Client: The site I have in mind centers on a valine jutting from a helix of the molybdopterin synthase sulfur carrier subunit from Bacteroidota. The binder is a nanobody.

The target sequence is: MEVKVIAFGKVAEITGKEFSVTASDTDTLKEQLAVQFPQLADMKFAVALNKRVTEENRVLSNNDTVALMPPYSGG

The starting nanobody is: QVQLQESGGGLVQAGGSLRLSCAASGNISSIKYMGWYRQAPGKEREFVAGIGRRFILYADSVKGRFTISRDNAKNTVYLQMNSLKPEDTAVYYCAALDRERGRVYWGQGTQVTVSS

This is the structural model for those sequences.
Amino acid sequence: MEVKVIAFGKVAEITGKEFSVTASDTDTLKEQLAVQFPQLADMKFAVALNKRVTEENRVLSNNDTVALMPPYSGG
Amino acid sequence: QVQLQESGGGLVQAGGSLRLSCAASGNISSIKYMGWYRQAPGKEREFVAGIGRRFILYADSVKGRFTISRDNAKNTVYLQMNSLKPEDTAVYYCAALDRERGRVYWGQGTQVTVSS
């Protein structure tokens, strides 16, 4: 499944703001990102699938959008 | 504690091949993801290839030329580098990711130099 990823704040400084990932679910997506960007391995960030924050693993479909957000950015 | 030891670097002519190895030892039971990264003089370290339980990833610049593989019995990851180009010249680092503890372990690096 190819999904669009949009990153914010410190996450975007590491990954870039927008890119595509091929993954079957949100856990796999996070694992791939951590391998591609090791700085994320010890960083907390929130994952939103189609504008809804999710803490549990969710299956991805083509055309899904995943947002990566720092846990708190202030302001 | 996890220790990573790279080997297999060296000097090779353009078009040649090298195979890098990265052996992991220590408390490795939670290590499920490993990867190769490289840093050329004056440049930032960049991702080369990564391997996890259900995926393999490559940087676009190495796709079709490099192959990552893993021998779980030996806790060793390999990078087969074919059709080497001078721009592949860099120190190659192995890393192991402990997602449960939020830690990244790095090897010392091995130099790969590709001459024209």

How do they meet?

Consultant: Every structure and binding change here is a computer prediction, not a laboratory measurement. With each chain numbered sequentially, not by an antibody scheme, that valine is the target's V35. The binder's Y33, F47, F55 and L97 surround it, and the binder's Y37 hydrogen-bonds to its backbone. Nearby, the target offers E31, Q32, A34, Q36 and P38.

Client: What does L97S do in the binder's CDR3?

Consultant: It is predicted to be damaging. The leucine rests against the target's A34 and V35, whereas serine only grazes the target's A41. A short, polar side chain probably leaves that nonpolar patch uncovered. The starting sequence remains the working design.

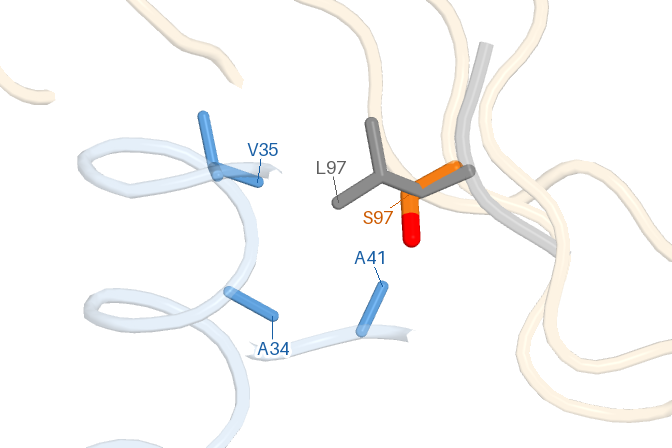
L97S beside the target's A34, V35 and A41, with the old side chain gray, the new one orange and target residues blue. These views use one predicted model apiece and draw its polar contacts as dashes; the discussion ignores those that don't recur across predictions.

Client: And S30T, in CDR1?

Consultant: That change is predicted to be tolerated, with no real gain, so it is not kept. Neither serine nor threonine makes lasting contact with the target, leaving the extra methyl group little to do.

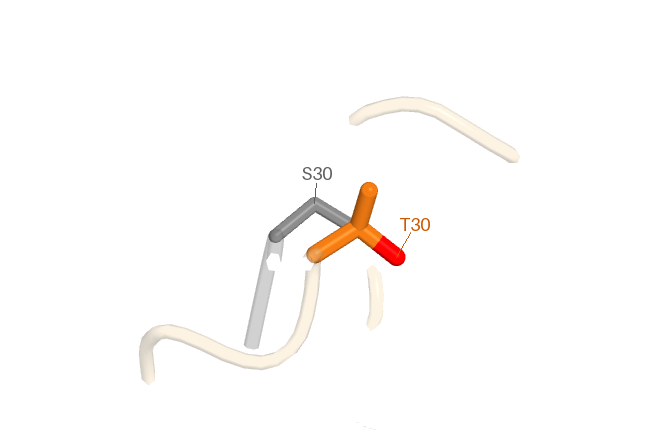
S30T, with no target residue close enough to draw.

Client: How about G102R in CDR3?

Consultant: The calculation is indifferent to it, and the glycine stays. Glycine skims the target's A41 and D42, while arginine reaches the target's K44. Both of those long side chains are positive, which may cancel any benefit from their touching.

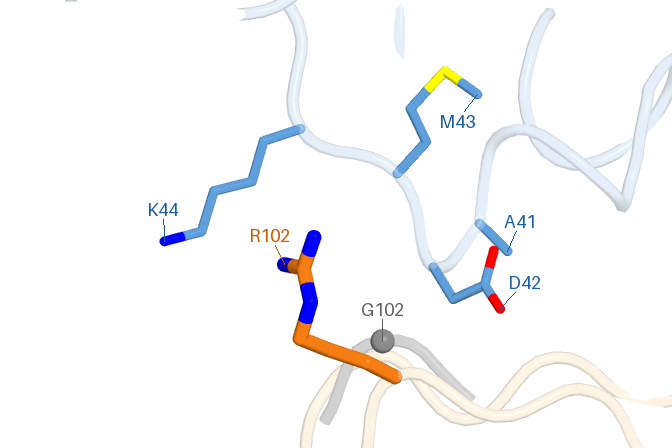
G102R near the target's A41, D42, M43 and K44.

Client: What happens with G50I in CDR2?

Consultant: The calculation strongly disfavors it, and it is dropped. The glycine lies just within reach of the target's V35. With isoleucine, no reliable binding arrangement emerges. My inference is that the valine needs the space glycine leaves open.

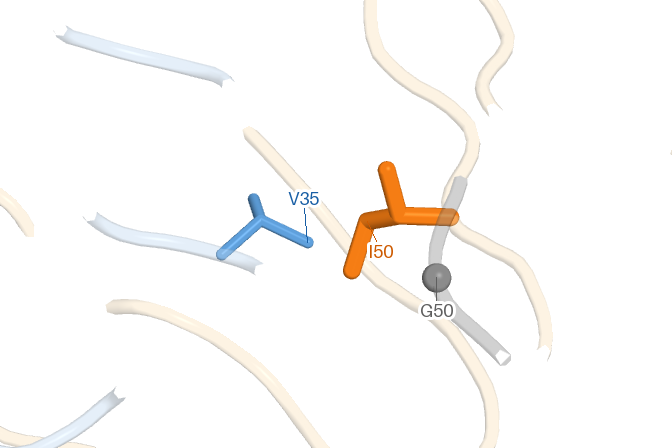
G50I next to the target's V35.

Client: Suppose the candidate is F55Y+L97P, in CDR2 and CDR3.

Consultant: The pair is predicted to be damaging and is set aside. Tyrosine retains the phenylalanine's contacts with the target's E31, Q32 and V35 and adds T28. Proline keeps the target's A34 but loses V35. The binder's R99 gains a hydrogen bond to the target's L40 backbone, while the binder's Y33 loses one to E31. Poorer coverage of the valine would echo L97S, but neither change is isolated.

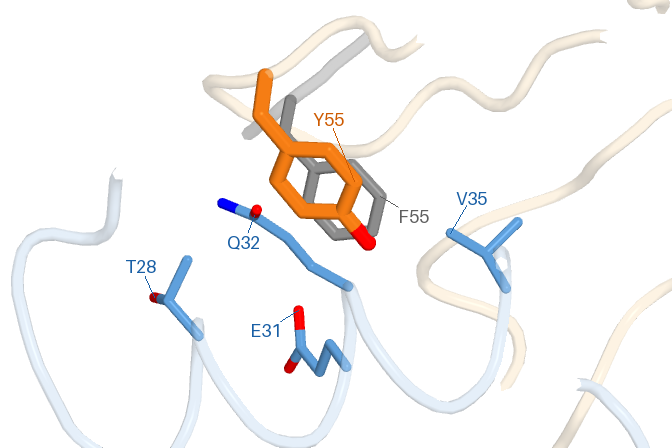
F55Y, from F55Y+L97P, with the target's T28, E31, Q32 and V35.

Client: What about Y33V+R103V, in CDR1 and CDR3?

Consultant: This candidate is predicted to be highly advantageous and becomes the working design. The binder's V33 still lies against the target's E31 and V35, though the tyrosine's hydrogen bond to E31 is gone. Position 103 has no lasting target contact before or after. The binder's R54 gains a hydrogen bond to the target's S24, and the binder's V104 leaves the target's P38. A compact side chain at 33 may let the helix settle better, but the credit belongs to the pair.

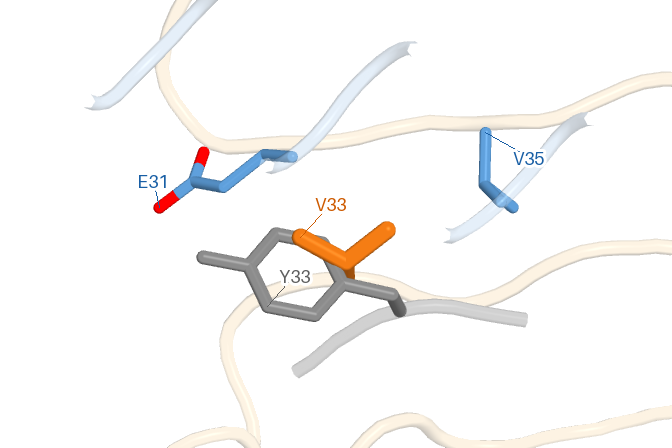
Y33V, from Y33V+R103V, beside the target's E31 and V35.

Client: On that background, how does R99W fare in CDR3?

Consultant: It is predicted to be tolerated, leaving the working design as it is. Here the arginine forms a salt bridge with the target's E31 but sits close to the target's positive K30. Tryptophan instead lies against K30, E31 and A34, and the binder's R54 loses its bond to the target's S24. Nonpolar contact seems able to replace that mixture of attraction and repulsion.

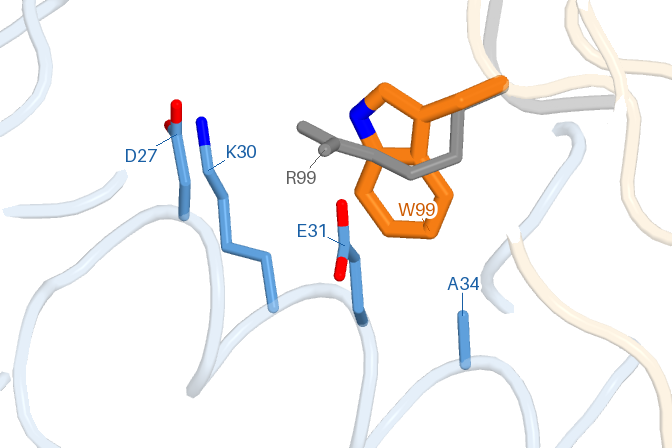
R99W among the target's D27, K30, E31 and A34.

Client: And L97G+G102T, both in CDR3?

Consultant: Together they are predicted to be severely damaging, so neither is kept. Glycine at 97 gives up the leucine's hold on the target's A34 and V35, while threonine at 102 settles against the target's A41. Given L97S, the missing leucine is the likelier cause, though the threonine may contribute.

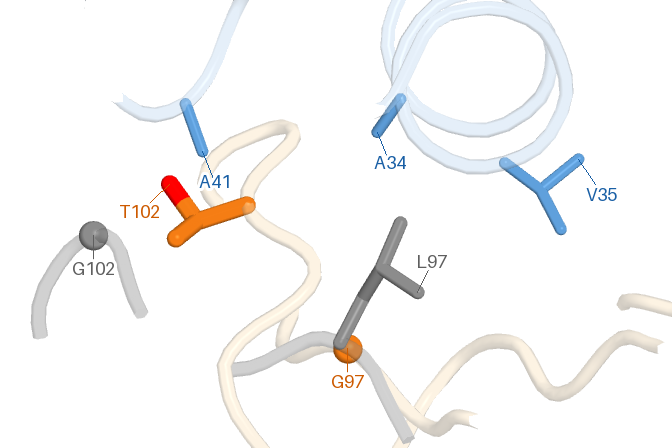
L97G+G102T with the target's A34, V35 and A41.

Client: What of G35A+R99D, in the binder's CDR1 and CDR3?

Consultant: This pair is heavily disfavored by the calculation and is discarded. The binder's residue 35 only brushes the target's V35, as either glycine or alanine. Aspartate at 99 loses the salt bridge and all steady target contact, and the binder's L57 slips off the target's Q32. The acid may be repelled by the target's E31, or the alanine may crowd the site; this candidate cannot tell us which.

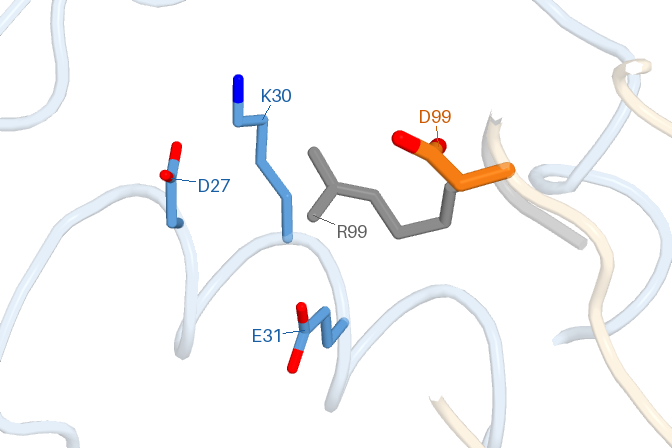
R99D, from G35A+R99D, near the target's D27, K30 and E31.

Client: Does R54S in CDR2 matter?

Consultant: The calculation neither favors nor disfavors it, and the arginine stays. Its hydrogen bond to the target's S24 gives way to a glancing contact between serine and the target's T28. That bond at the edge of the site appears dispensable.

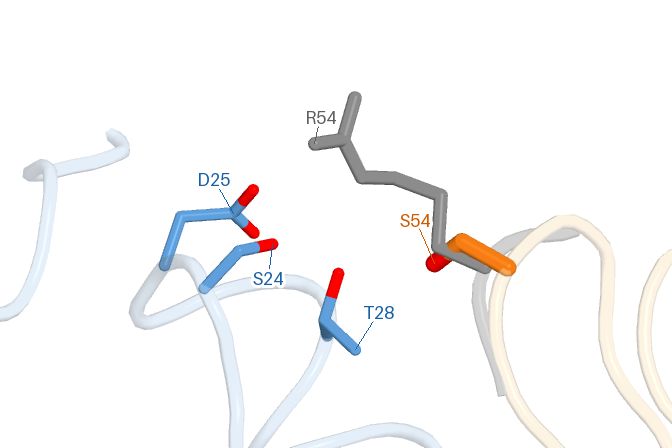
R54S near the target's S24, D25 and T28.

Client: And next door, F55Q?

Consultant: That is predicted to be very damaging, and it is not carried forward. In the working design, the ring spans the target's T28, E31, Q32 and V35. Glutamine keeps Q32 and makes hydrogen bonds involving backbone atoms with T28 and E31, while the binder's R54 trades the target's S24 for T28 and a salt bridge with D27. However, the binder's residues 33, 55 and 97 all lose the target's V35. New polar bonds apparently cannot pay for uncovering the valine.

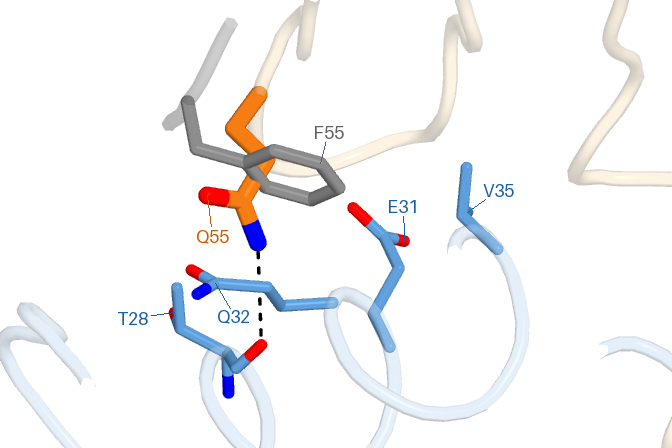
F55Q against the target's T28, E31, Q32 and V35.

Client: Back in CDR3, what does R99L do?

Consultant: It is favored by the calculation and joins the working design. Leucine gives up the salt bridge but still touches the target's E31, and it nestles against the target's A34 and A41. The positive charge beside the target's K30 disappears, as does the bond from the binder's R54 to the target's S24. Tryptophan also removes that charge without a gain, so leucine's fit against the alanines is a plausible explanation.

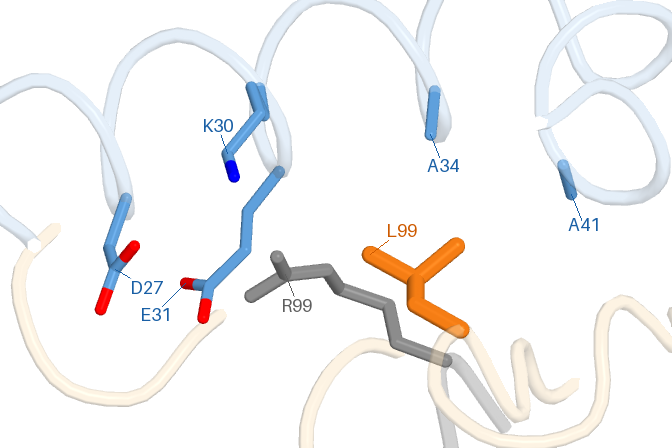
R99L among the target's D27, K30, E31, A34 and A41.

Client: What about E100Y+G102R, in the same loop?

Consultant: The combination is predicted to be tolerated but brings no benefit, and is not adopted. Position 100 has no steady target contact as either residue. Arginine at 102 replaces glycine's faint contacts by lying along the target's D42 and K44, again close to the lysine's like charge. The result matches G102R alone.

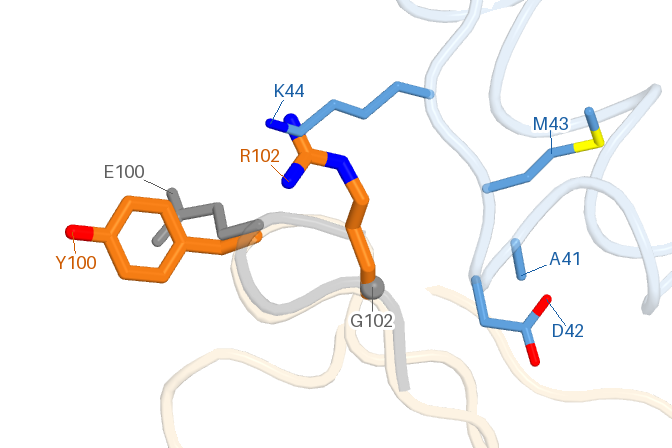
G102R, from E100Y+G102R, near the target's A41, D42, M43 and K44.

Client: How does G50N in CDR2 come out?

Consultant: The calculation disfavors it sharply, so glycine is retained. Where glycine just reaches the target's V35, asparagine leaves no dependable model of the complex. Polar asparagine and nonpolar isoleucine fare alike, which suggests a problem of size.

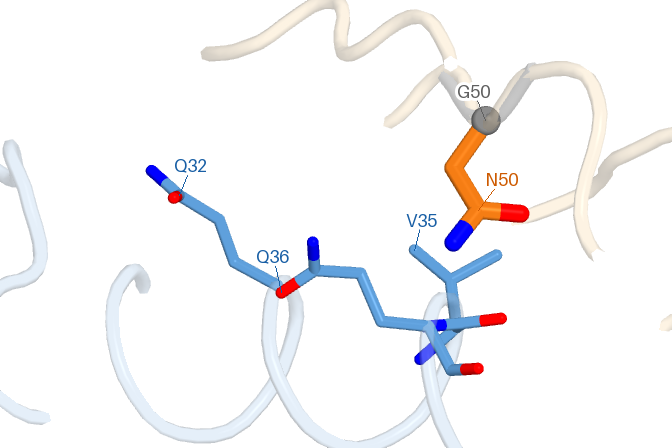
G50N laid onto the earlier design's pose, with the target's Q32, V35 and Q36.

Client: And L57Y, further along CDR2?

Consultant: It is predicted to be tolerated, and the working design is unchanged. Leucine and tyrosine both lean on the target's Q32 and Q36. There seems to be room for a ring here, but no reward for it.

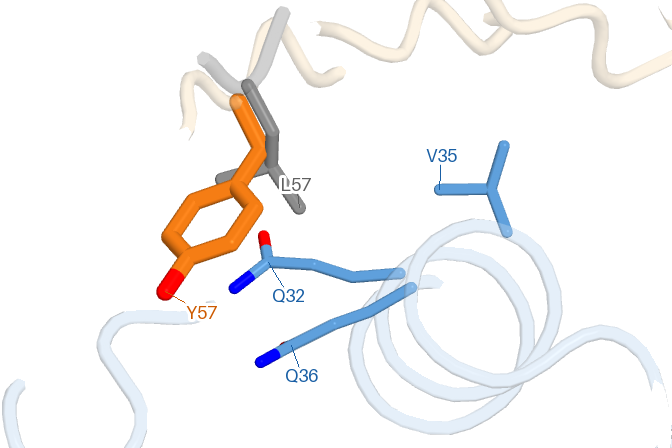
L57Y beside the target's Q32, V35 and Q36.

Client: What about G50S+L99Y, in CDR2 and CDR3?

Consultant: That candidate is predicted to be badly damaging and is dropped. No trustworthy arrangement is found, so nothing can be said of what replaces glycine's light touch on the target's V35 or leucine's contacts with E31, A34 and A41. The other changes at 50 and the earlier tolerance of tryptophan at 99 point toward the serine, without proving it.

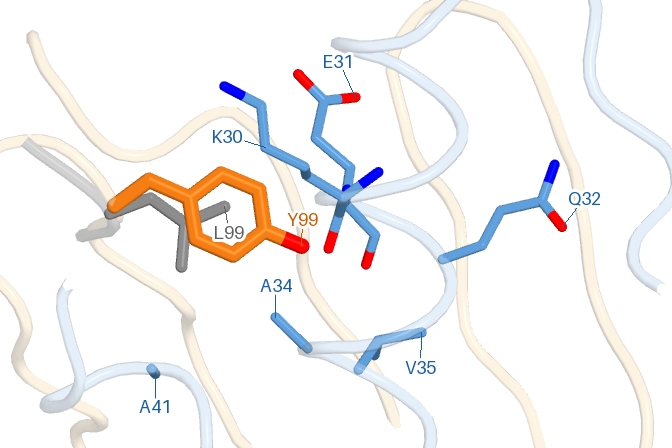
L99Y, from G50S+L99Y, laid onto the earlier design's pose, with the target's K30, E31, Q32, A34, V35 and A41.

Client: Which design comes out best overall?

Consultant: The one carrying Y33V+R99L+R103V. The calculation favors it over the start by a wide margin and models its interface confidently.

Its sequence is: QVQLQESGGGLVQAGGSLRLSCAASGNISSIKVMGWYRQAPGKEREFVAGIGRRFILYADSVKGRFTISRDNAKNTVYLQMNSLKPEDTAVYYCAALDLERGVVYWGQGTQVTVSS

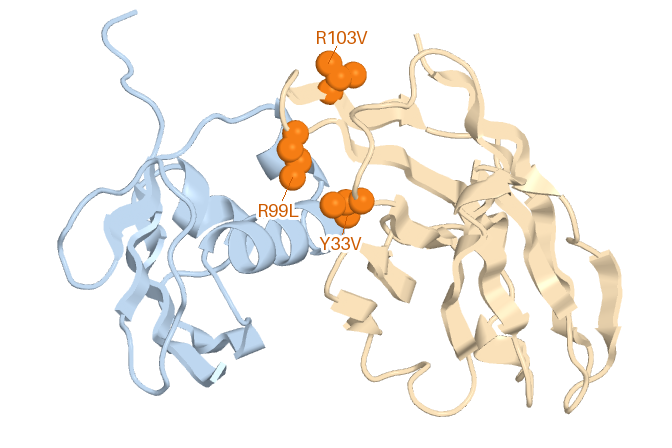
The final complex, target pale blue and binder pale orange, with side chains that differ from the start as orange spheres.

Client: So what does this target want from a binder?

Consultant: The predictions favor a close, nonpolar surround for the target's V35. On the binder, that means aromatic F55 along the helix, L97 over the target's A34 and V35, and L99 against its E31, A34 and A41. Compact V33 belongs here too, though it is supported only together with V103.

The binder's framework completes the modelled interface, with Y37 bonding to the valine's backbone, F47 against the target's V35 and Q36, and W106 on its P38. No candidate varies these. At the edges, the binder's 54 and 57 accept alternatives, although R54 bonds to the target's D25 and T28 in the final model. Changes at the binder's 30, 100 and 102 show no gain.

The predictions favor keeping glycine at binder position 50 and avoiding a shorter side chain at 97 or glutamine at 55. An acid at 99 and alanine at binder position 35 are suspect, but only as a pair. Above all, avoid trading coverage of the target's valine for extra hydrogen bonds or salt bridges.